Redesigning a minibinder against a DUF5615 protein

The starting design was a 71-residue minibinder with two helices followed by a loop and a short strand. Its helices lay against the target, a DUF5615 domain-containing protein from Eubacteriales, and its strand paired with the target's C-terminal strand. All structures and outcomes here come from a prediction model, and real binding may differ.

Target sequence: MKIKIDENLPINVVDLFRSDGHDVESVYSENIQGCSDQILMRKCQEEGRVIITLDYDFSNIIAYPPEKSEGVIVLRAKEQSKDAVLKVVRDLLPRLAGEFFPGQLWIVEENRIRIRSKE

Starting binder: QNILSEKERIKIIQIEIEILIKEIKFLQKLIRENKGSKYYKILQKILEITEEMLDAVPYPGSQTRDINLNQ

Predicted structure:
């Protein structure tokens, strides 16, 4: 899967996704850190990448329609610590194959994934 | 009967989403700044409730489902 990782995520998240066989770019490796959410969404559309983020703004499907992109994954870690984020990512990874489809919004919590799809 | 147009309903939904997201971000800030406080647990509970409200906002032409990661 082709993925773009937002600037607010621990760098270890890149390593986890790459180790699972994904094609991963980060906003730092592309030197676009600090760009607006609209620019990030456009970059992901151009590159054919799913966005991985901690930013709740991407949960706003009216402002950021996931169906107009490859999809959006928003991580919700209660403590927002590096360890809590990494745990959420580790639990998410085995669910991507066979369950993630382009244009979905995934809200990933410690014990649950909520999936929002266009009908 | 007085039925809101689709455009009006979408605008109300947009306002609701924007308010809830702002509340979530404020609660996240409070939780970070009050680690170790007697209020930490209640702030986390309020955040959880606010997140549930955001996820329950109805979107025309959209559906949701859950995957339980608990075993």
């Amino acid at each position: 899967m082709k993925i773009k990782i937002d600037e607010n995520l621990p760098i270890n998240v890149v390593d986890l996704f790459r180790s699972d066989g994904h094609d991963v770019e980060s906003v730092y490796s592309e030197n676009i850190q600090g760009c607006s959410d609209q620019i990030l969404m456009r970059k992901c559309q151009e590159e054919g990448r799913v966005i991985i983020t901690l930013d709740y703004d991407f949960s706003n499907i009216i402002a950021y329609p996931p169906e107009k992109s490859e999809g959006v994954i928003v991580l919700r870690a209660k403590e927002q610590s590096k360890d809590a984020v990494l745990k959420v990512v580790r639990d998410l990874l085995p669910r991507l194959a066979g369950e993630f489809f382009p244009g979905q919004l995934w809200i990933v919590e410690e014990n649950r994934i909520r999936i929002r799809s266009k009908e | 009967q007085n039925i809101l147009s689709e455009k009006e309903r979408i605008k109300i939904i947009q306002i609701e989403i924007e308010i809830l997201i702002k509340e979530i971000k404020f609660l996240q800030k409070l939780i970070r700044e009050n680690k170790g406080s007697k209020y930490y647990k209640i702030l986390q509970k309020i955040l959880e409730i606010t997140e549930e409200m955001l996820d329950a906002v109805p979107y025309p032409g959209s559906q949701t489902r859950d995957i339980n990661l608990n075993q």

The first variant was R32N/E51T. The binder's R32, in helix 1, only grazed the target's Q80, while E51, in helix 2, hydrogen-bonded to the target's Y56 and packed against Y56 and R76, close to the like-charged E109. The model expected binding to hold about level, and the starting design remained the incumbent. N32 made no lasting contact and T51 kept the packing. Losing the hydrogen bond may have offset any relief of charge repulsion.

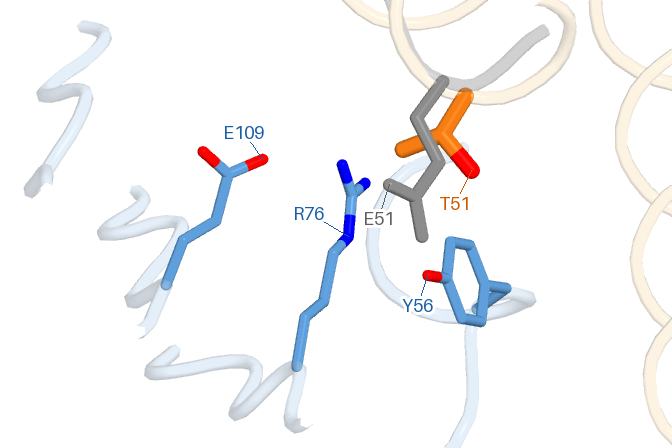
E51T beside the target's Y56, R76 and E109, with the old side chain gray, the new one orange and target residues blue. Each close-up shows one of several predicted models, with close polar atoms joined by dashes; the text counts only contacts that most of the models share.

In L54W/I67Y, the helix 2 leucine had brushed the target's Y56, S59 and R76, and the strand isoleucine had packed against its R95 and I115 while pairing with I113. The complex showed impaired predicted binding. W54 reached the target's S59, L105 and I107, but Y67 lost R95 and the binder's E51 lost Y56. The two bulky rings may have shifted the fit.

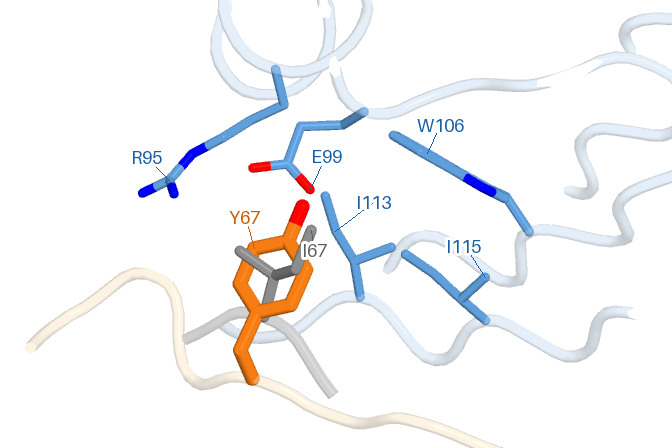
I67Y with the target's R95, E99, W106, I113 and I115.

Q14D/I46E/T64W changed a helix 1 residue touching the target's I62, a helix 2 residue with no steady contact, and a strand residue resting on the target's R116. Together they left modelled binding essentially unaltered. D14 still touched I62, E46 stayed clear, and W64 spread over the target's I107, R114, I115 and R116. That wider contact brought no evident net benefit.

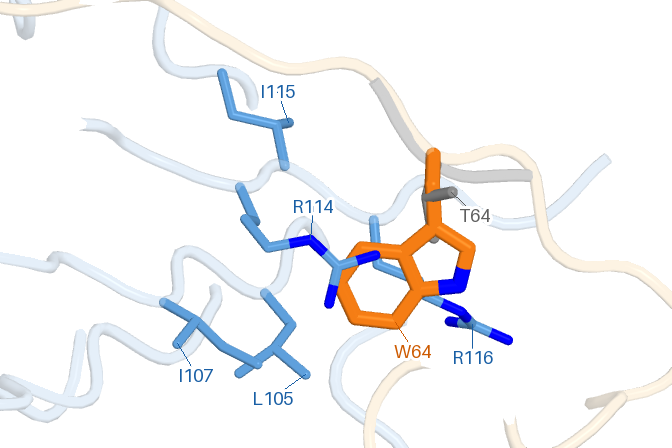
T64W with the target's L105, I107, R114, I115 and R116.

E51L/S62Y replaced the glutamate beside the target's Y56 and a strand serine that hydrogen-bonded to its R116. The variant was predicted to beat the incumbent, and took its place. L51 kept the packing on Y56 and R76 without putting an acid near E109. Y62 lay against the target's I61, P66, E67, S117 and K118 and hydrogen-bonded to E67. The ring's broad reach is a plausible cause, though the leucine may share the credit.

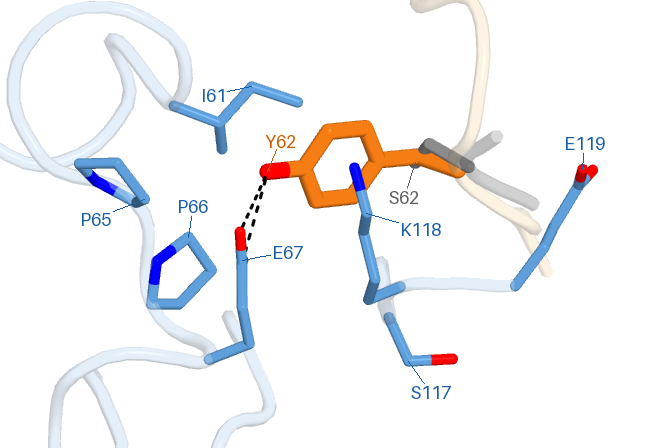
S62Y with the target's I61, P65, P66, E67, S117, K118 and E119.

L51E/Y62E put acids at both positions, in place of the leucine on the target's Y56 and R76 and the tyrosine bonded to its E67. In predicted binding, this was a step backward. E51 regained its bond to Y56 along with its proximity to E109, and E62 formed a salt bridge with the target's R116 but left P66, E67, S117 and K118. The ion pair apparently could not repay those costs.

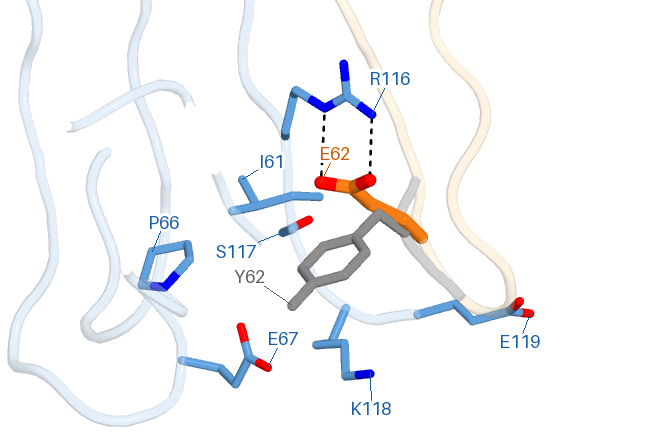
Y62E with the target's I61, P66, E67, R116, S117, K118 and E119.

K25L/I67A replaced a helix 1 lysine that bridged the target's D55 and D57, and the strand isoleucine on its I115. The variant was expected to bind more weakly than the incumbent. L25 scarcely reached the target, and A67 kept only its backbone bond to the target's I113. Either the missing charge or the lost hydrophobic cover could account for this.

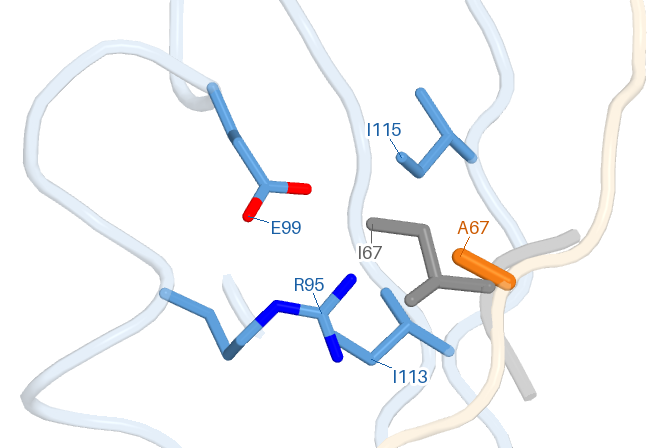
I67A with the target's R95, E99, I113 and I115.

I17N/Y62F altered a helix 1 isoleucine resting on the target's N60 and removed the hydroxyl from the tyrosine bonded to its E67. The model expected binding to fall. N17 still touched N60, and F62 kept most of the ring's packing but lost E67. The hydroxyl may matter, although a polar residue at binder position 17 could also be responsible.

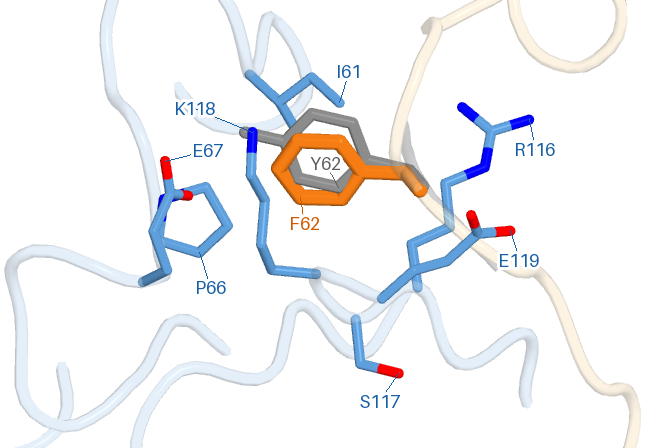
Y62F with the target's I61, P66, E67, R116, S117, K118 and E119.

D55Q/Y62F combined the same tyrosine replacement with one in helix 2, where the binder's D55 formed salt bridges with the target's R76, R112 and R114, close to E109. Predicted binding was impaired. Q55 merely packed against the target's I107, and F62 touched E67 without a hydrogen bond. Polar interactions had probably been given up for too little in return.

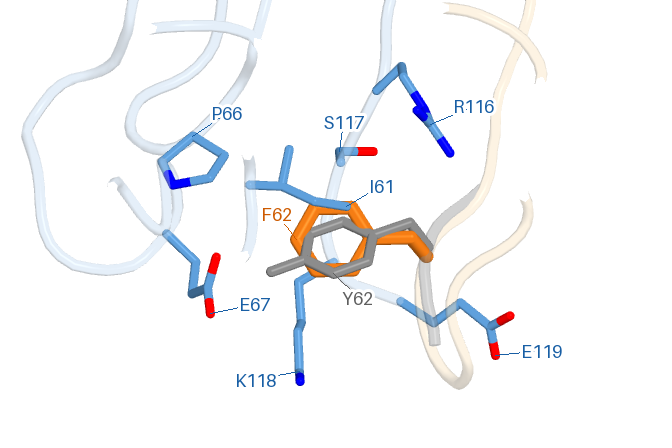
Y62F, from the D55Q/Y62F variant, with the target's I61, P66, E67, R116, S117, K118 and E119.

D55L/G61S changed that arginine-binding aspartate and a loop glycine whose backbone paired with the target's E119. The replacements reduced modelled binding. L55 packed against the target's I107 and R114, while S61 kept the backbone bond and touched K118. Leucine may have covered too little surface to compensate for the salt bridges, or the loop may have needed glycine's flexibility.

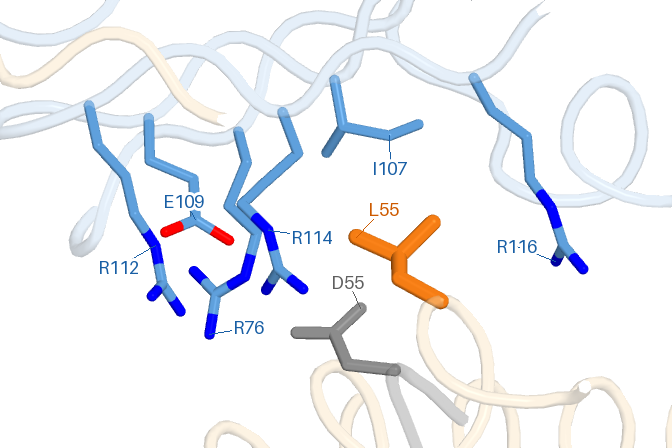
D55L with the target's R76, I107, E109, R112, R114 and R116.

Q28T/D55W/R65W replaced the aspartate again, along with a helix 1 glutamine on the target's Y56 and a strand arginine that bridged its E99 and lay on I115. The variant came out ahead in the prediction and became the incumbent. W55 packed across the target's I107, R114, I115 and R116, and W65 covered I115 and S117 while keeping the strand pairing. The helices also gained polar contacts, from the T28 backbone and R32 to the target's Q80, and from Q44 and E48 to its K78. A broad indole can lie against both aliphatic and arginine side chains, which may explain why the salt bridges were dispensable, but no replacement was tested alone.

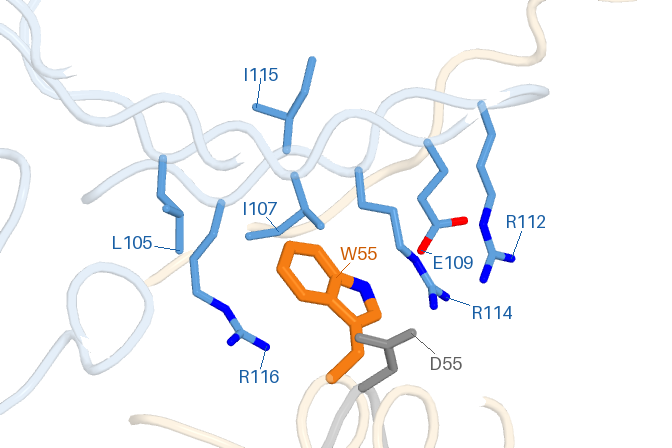
D55W with the target's L105, I107, E109, R112, R114, I115 and R116.

W55S/Y59V shrank the tryptophan lying across the target's strand and a loop tyrosine touching its I61. The model rated this a setback for binding. S55 contacted only the target's R114, with a hydrogen bond, while V59 touched I61 and I62. Helix contacts with the target's Q80 and K78 were lost too, suggesting that the large ring had helped to seat the binder.

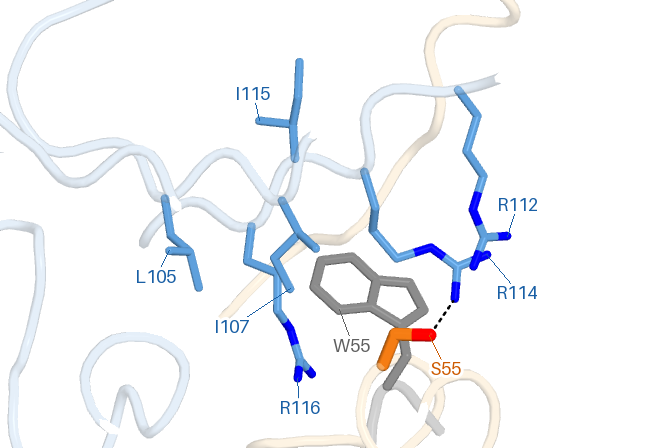
W55S with the target's L105, I107, R112, R114, I115 and R116.

W55D/Y62P exchanged the tryptophan on the target's I107 and R114 to R116, and the tyrosine bonded to its E67. The variant was predicted to bind far more weakly. The model could not place it reliably, so no new contacts could be read. Two large contact surfaces were removed together, and proline, lacking an amide hydrogen, may also have distorted the start of the strand.

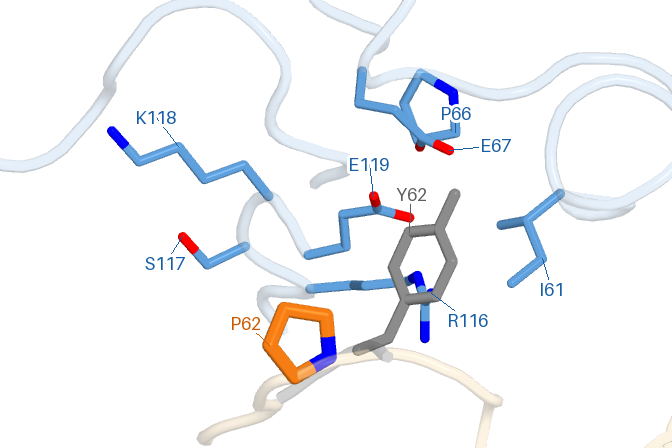
Y62P with the target's I61, P66, E67, R116, S117, K118 and E119.

T28Q/T64S restored the original glutamine at a position whose backbone bonded to the target's Q80, and trimmed the strand threonine resting on its R116. The model expected binding to rise, and this became the incumbent. Q28 kept the backbone bond, and S64 hydrogen-bonded to R116. Serine may orient its hydroxyl more freely, and glutamine generally suits a helix better than threonine, but the small contact changes do not settle the cause.

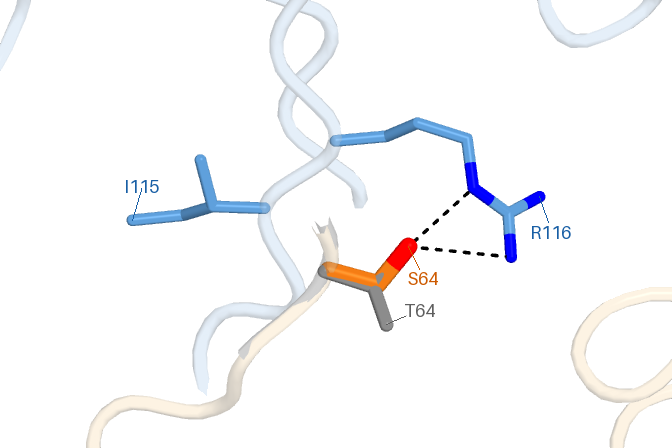
T64S with the target's I115 and R116.

In Q44T/Q63K, the helix 2 glutamine had hydrogen-bonded to the backbone of the target's K78, and the strand glutamine had paired with its S117 and touched E119. The complex showed poorer predicted binding. T44 lost steady contact, probably being too short, and the binder's Q28 lost its bond to Q80. K63 preserved the pairing but formed no salt bridge with E119.

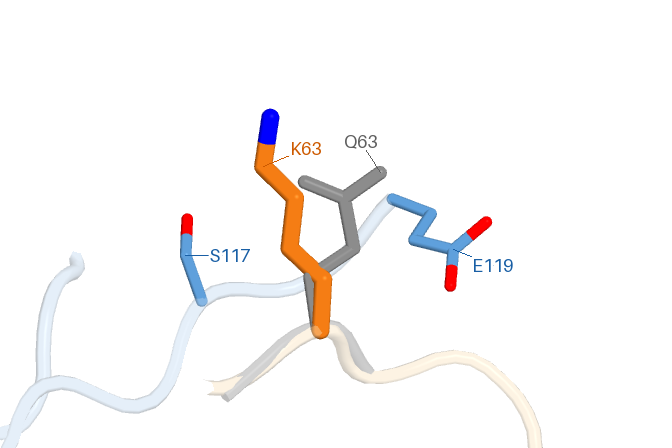
Q63K with the target's S117 and E119.

L54E/S64L replaced a leucine just touching the target's Y56 and S59, and the serine bonded to its R116. Modelled binding was reduced. E54 hydrogen-bonded to Y56 and bridged R116, whereas L64 made only glancing contact. The lost serine bond, or the cost of partly burying an acid, may have outweighed the new interactions.

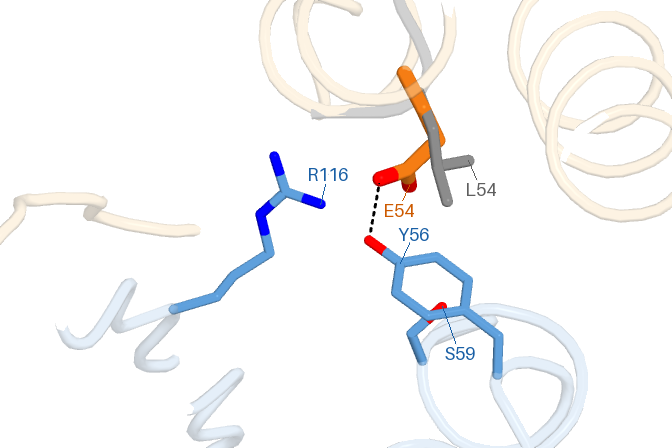
L54E with the target's Y56, S59 and R116.

I21W/Y62H changed a helix 1 isoleucine packed against the target's Y56, D57 and N60, and the tyrosine spanning its I61 and E67. The variant was predicted to lose to the incumbent. W21 touched the same residues, but the binder's neighboring I17, I24 and K25 each lost a contact, suggesting crowding. H62 kept the hydrogen bond to E67 but no longer reached I61.

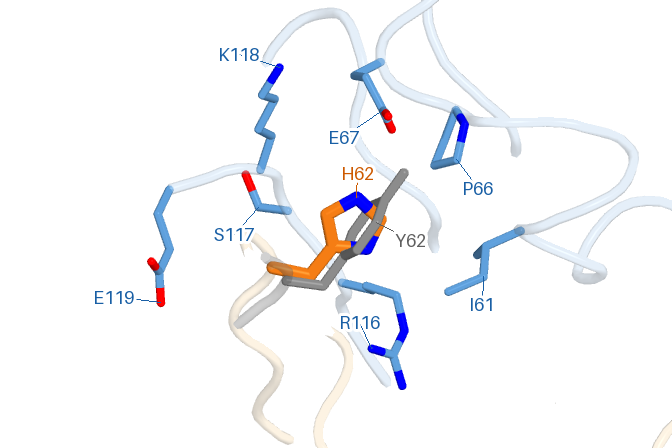
Y62H with the target's I61, P66, E67, R116, S117, K118 and E119.

W55D/Y59E/W65R put charges in place of both tryptophans on the target's strand and the loop tyrosine on its I61 and I62. This was a large step backward in predicted binding. D55 bridged the target's R76, R112, R114 and R116, E59 bridged R116, and R65 regained E99. Yet packing on the target's I107 disappeared, and helix 1 lost contacts with Q80. Exposed salt bridges compete with water, and these seemed a poor substitute for aromatic packing.

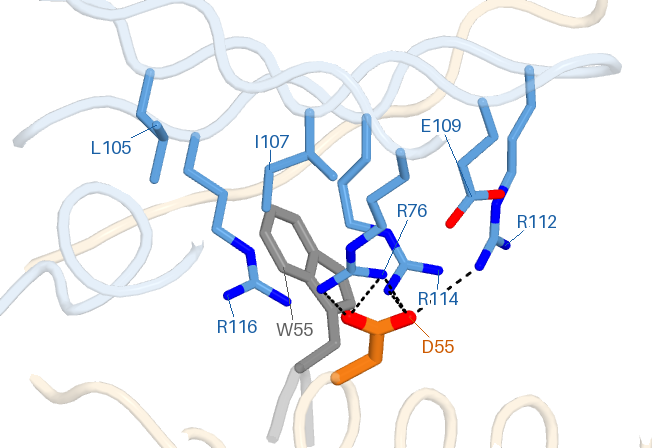
W55D with the target's R76, L105, I107, E109, R112, R114 and R116.

I17N/I31Y/E48D replaced an isoleucine on the target's N60 and I62, another grazing its Q80, and the helix 2 glutamate bridging its K78. The variant was expected to bind much more weakly than the incumbent. N17 hydrogen-bonded to N60 but left I62, Y31 packed on Q80 and bonded to the K78 backbone, and D48 bridged both R76 and K78. The binder's Q28 and R32 lost their bonds to Q80. Lost hydrophobic contact and a displaced helix are possible causes, though the contacts hardly explain so large a fall.

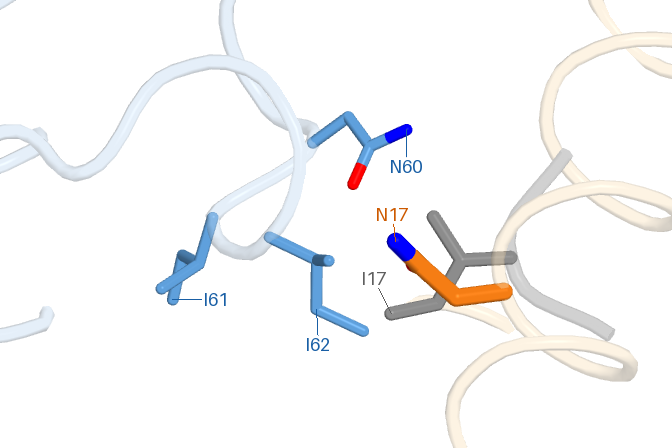
I17N with the target's N60, I61 and I62.

The best design overall came from the T28Q/T64S variant and differed from the start by E51L/D55W/S62Y/T64S/R65W. Its interface was modelled with confidence, and it was predicted to bind far better than the starting design.

Final binder: QNILSEKERIKIIQIEIEILIKEIKFLQKLIRENKGSKYYKILQKILEITLEMLWAVPYPGYQSWDINLNQ

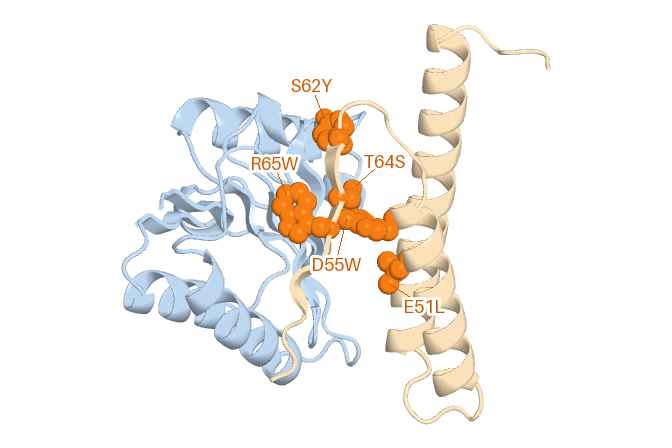
The final complex, with the target pale blue, the binder pale orange and side chains that differ from the start as orange spheres.

Since replacements always came in groups, preferences at single positions remain inferences. The predictions favored a binder strand paired with the target's through the backbones of positions 61, 63, 65, 67 and 69, with large aromatics on and around it. These were W55 over the target's I107 and R114 to R116, Y62 reaching both its I61 and E67, and W65 over its I115 and S117. The favored design also had a small hydroxyl at 64 for the target's R116, an aliphatic side chain at 67 for its I115, and leucine at 51 against its Y56 and R76.

Elsewhere on the helices, the predictions favored keeping isoleucines at 17 and 21 against the target's Y56 to I62 stretch, lysine at 25 for its D55 and D57, and long polar side chains at 32, 44 and 48 for its Q80 and K78. They disfavored variants that put proline at 62 or otherwise replaced that tyrosine, made 17 polar, shrank W55, or traded aromatic packing for more salt bridges, even on this arginine-rich surface.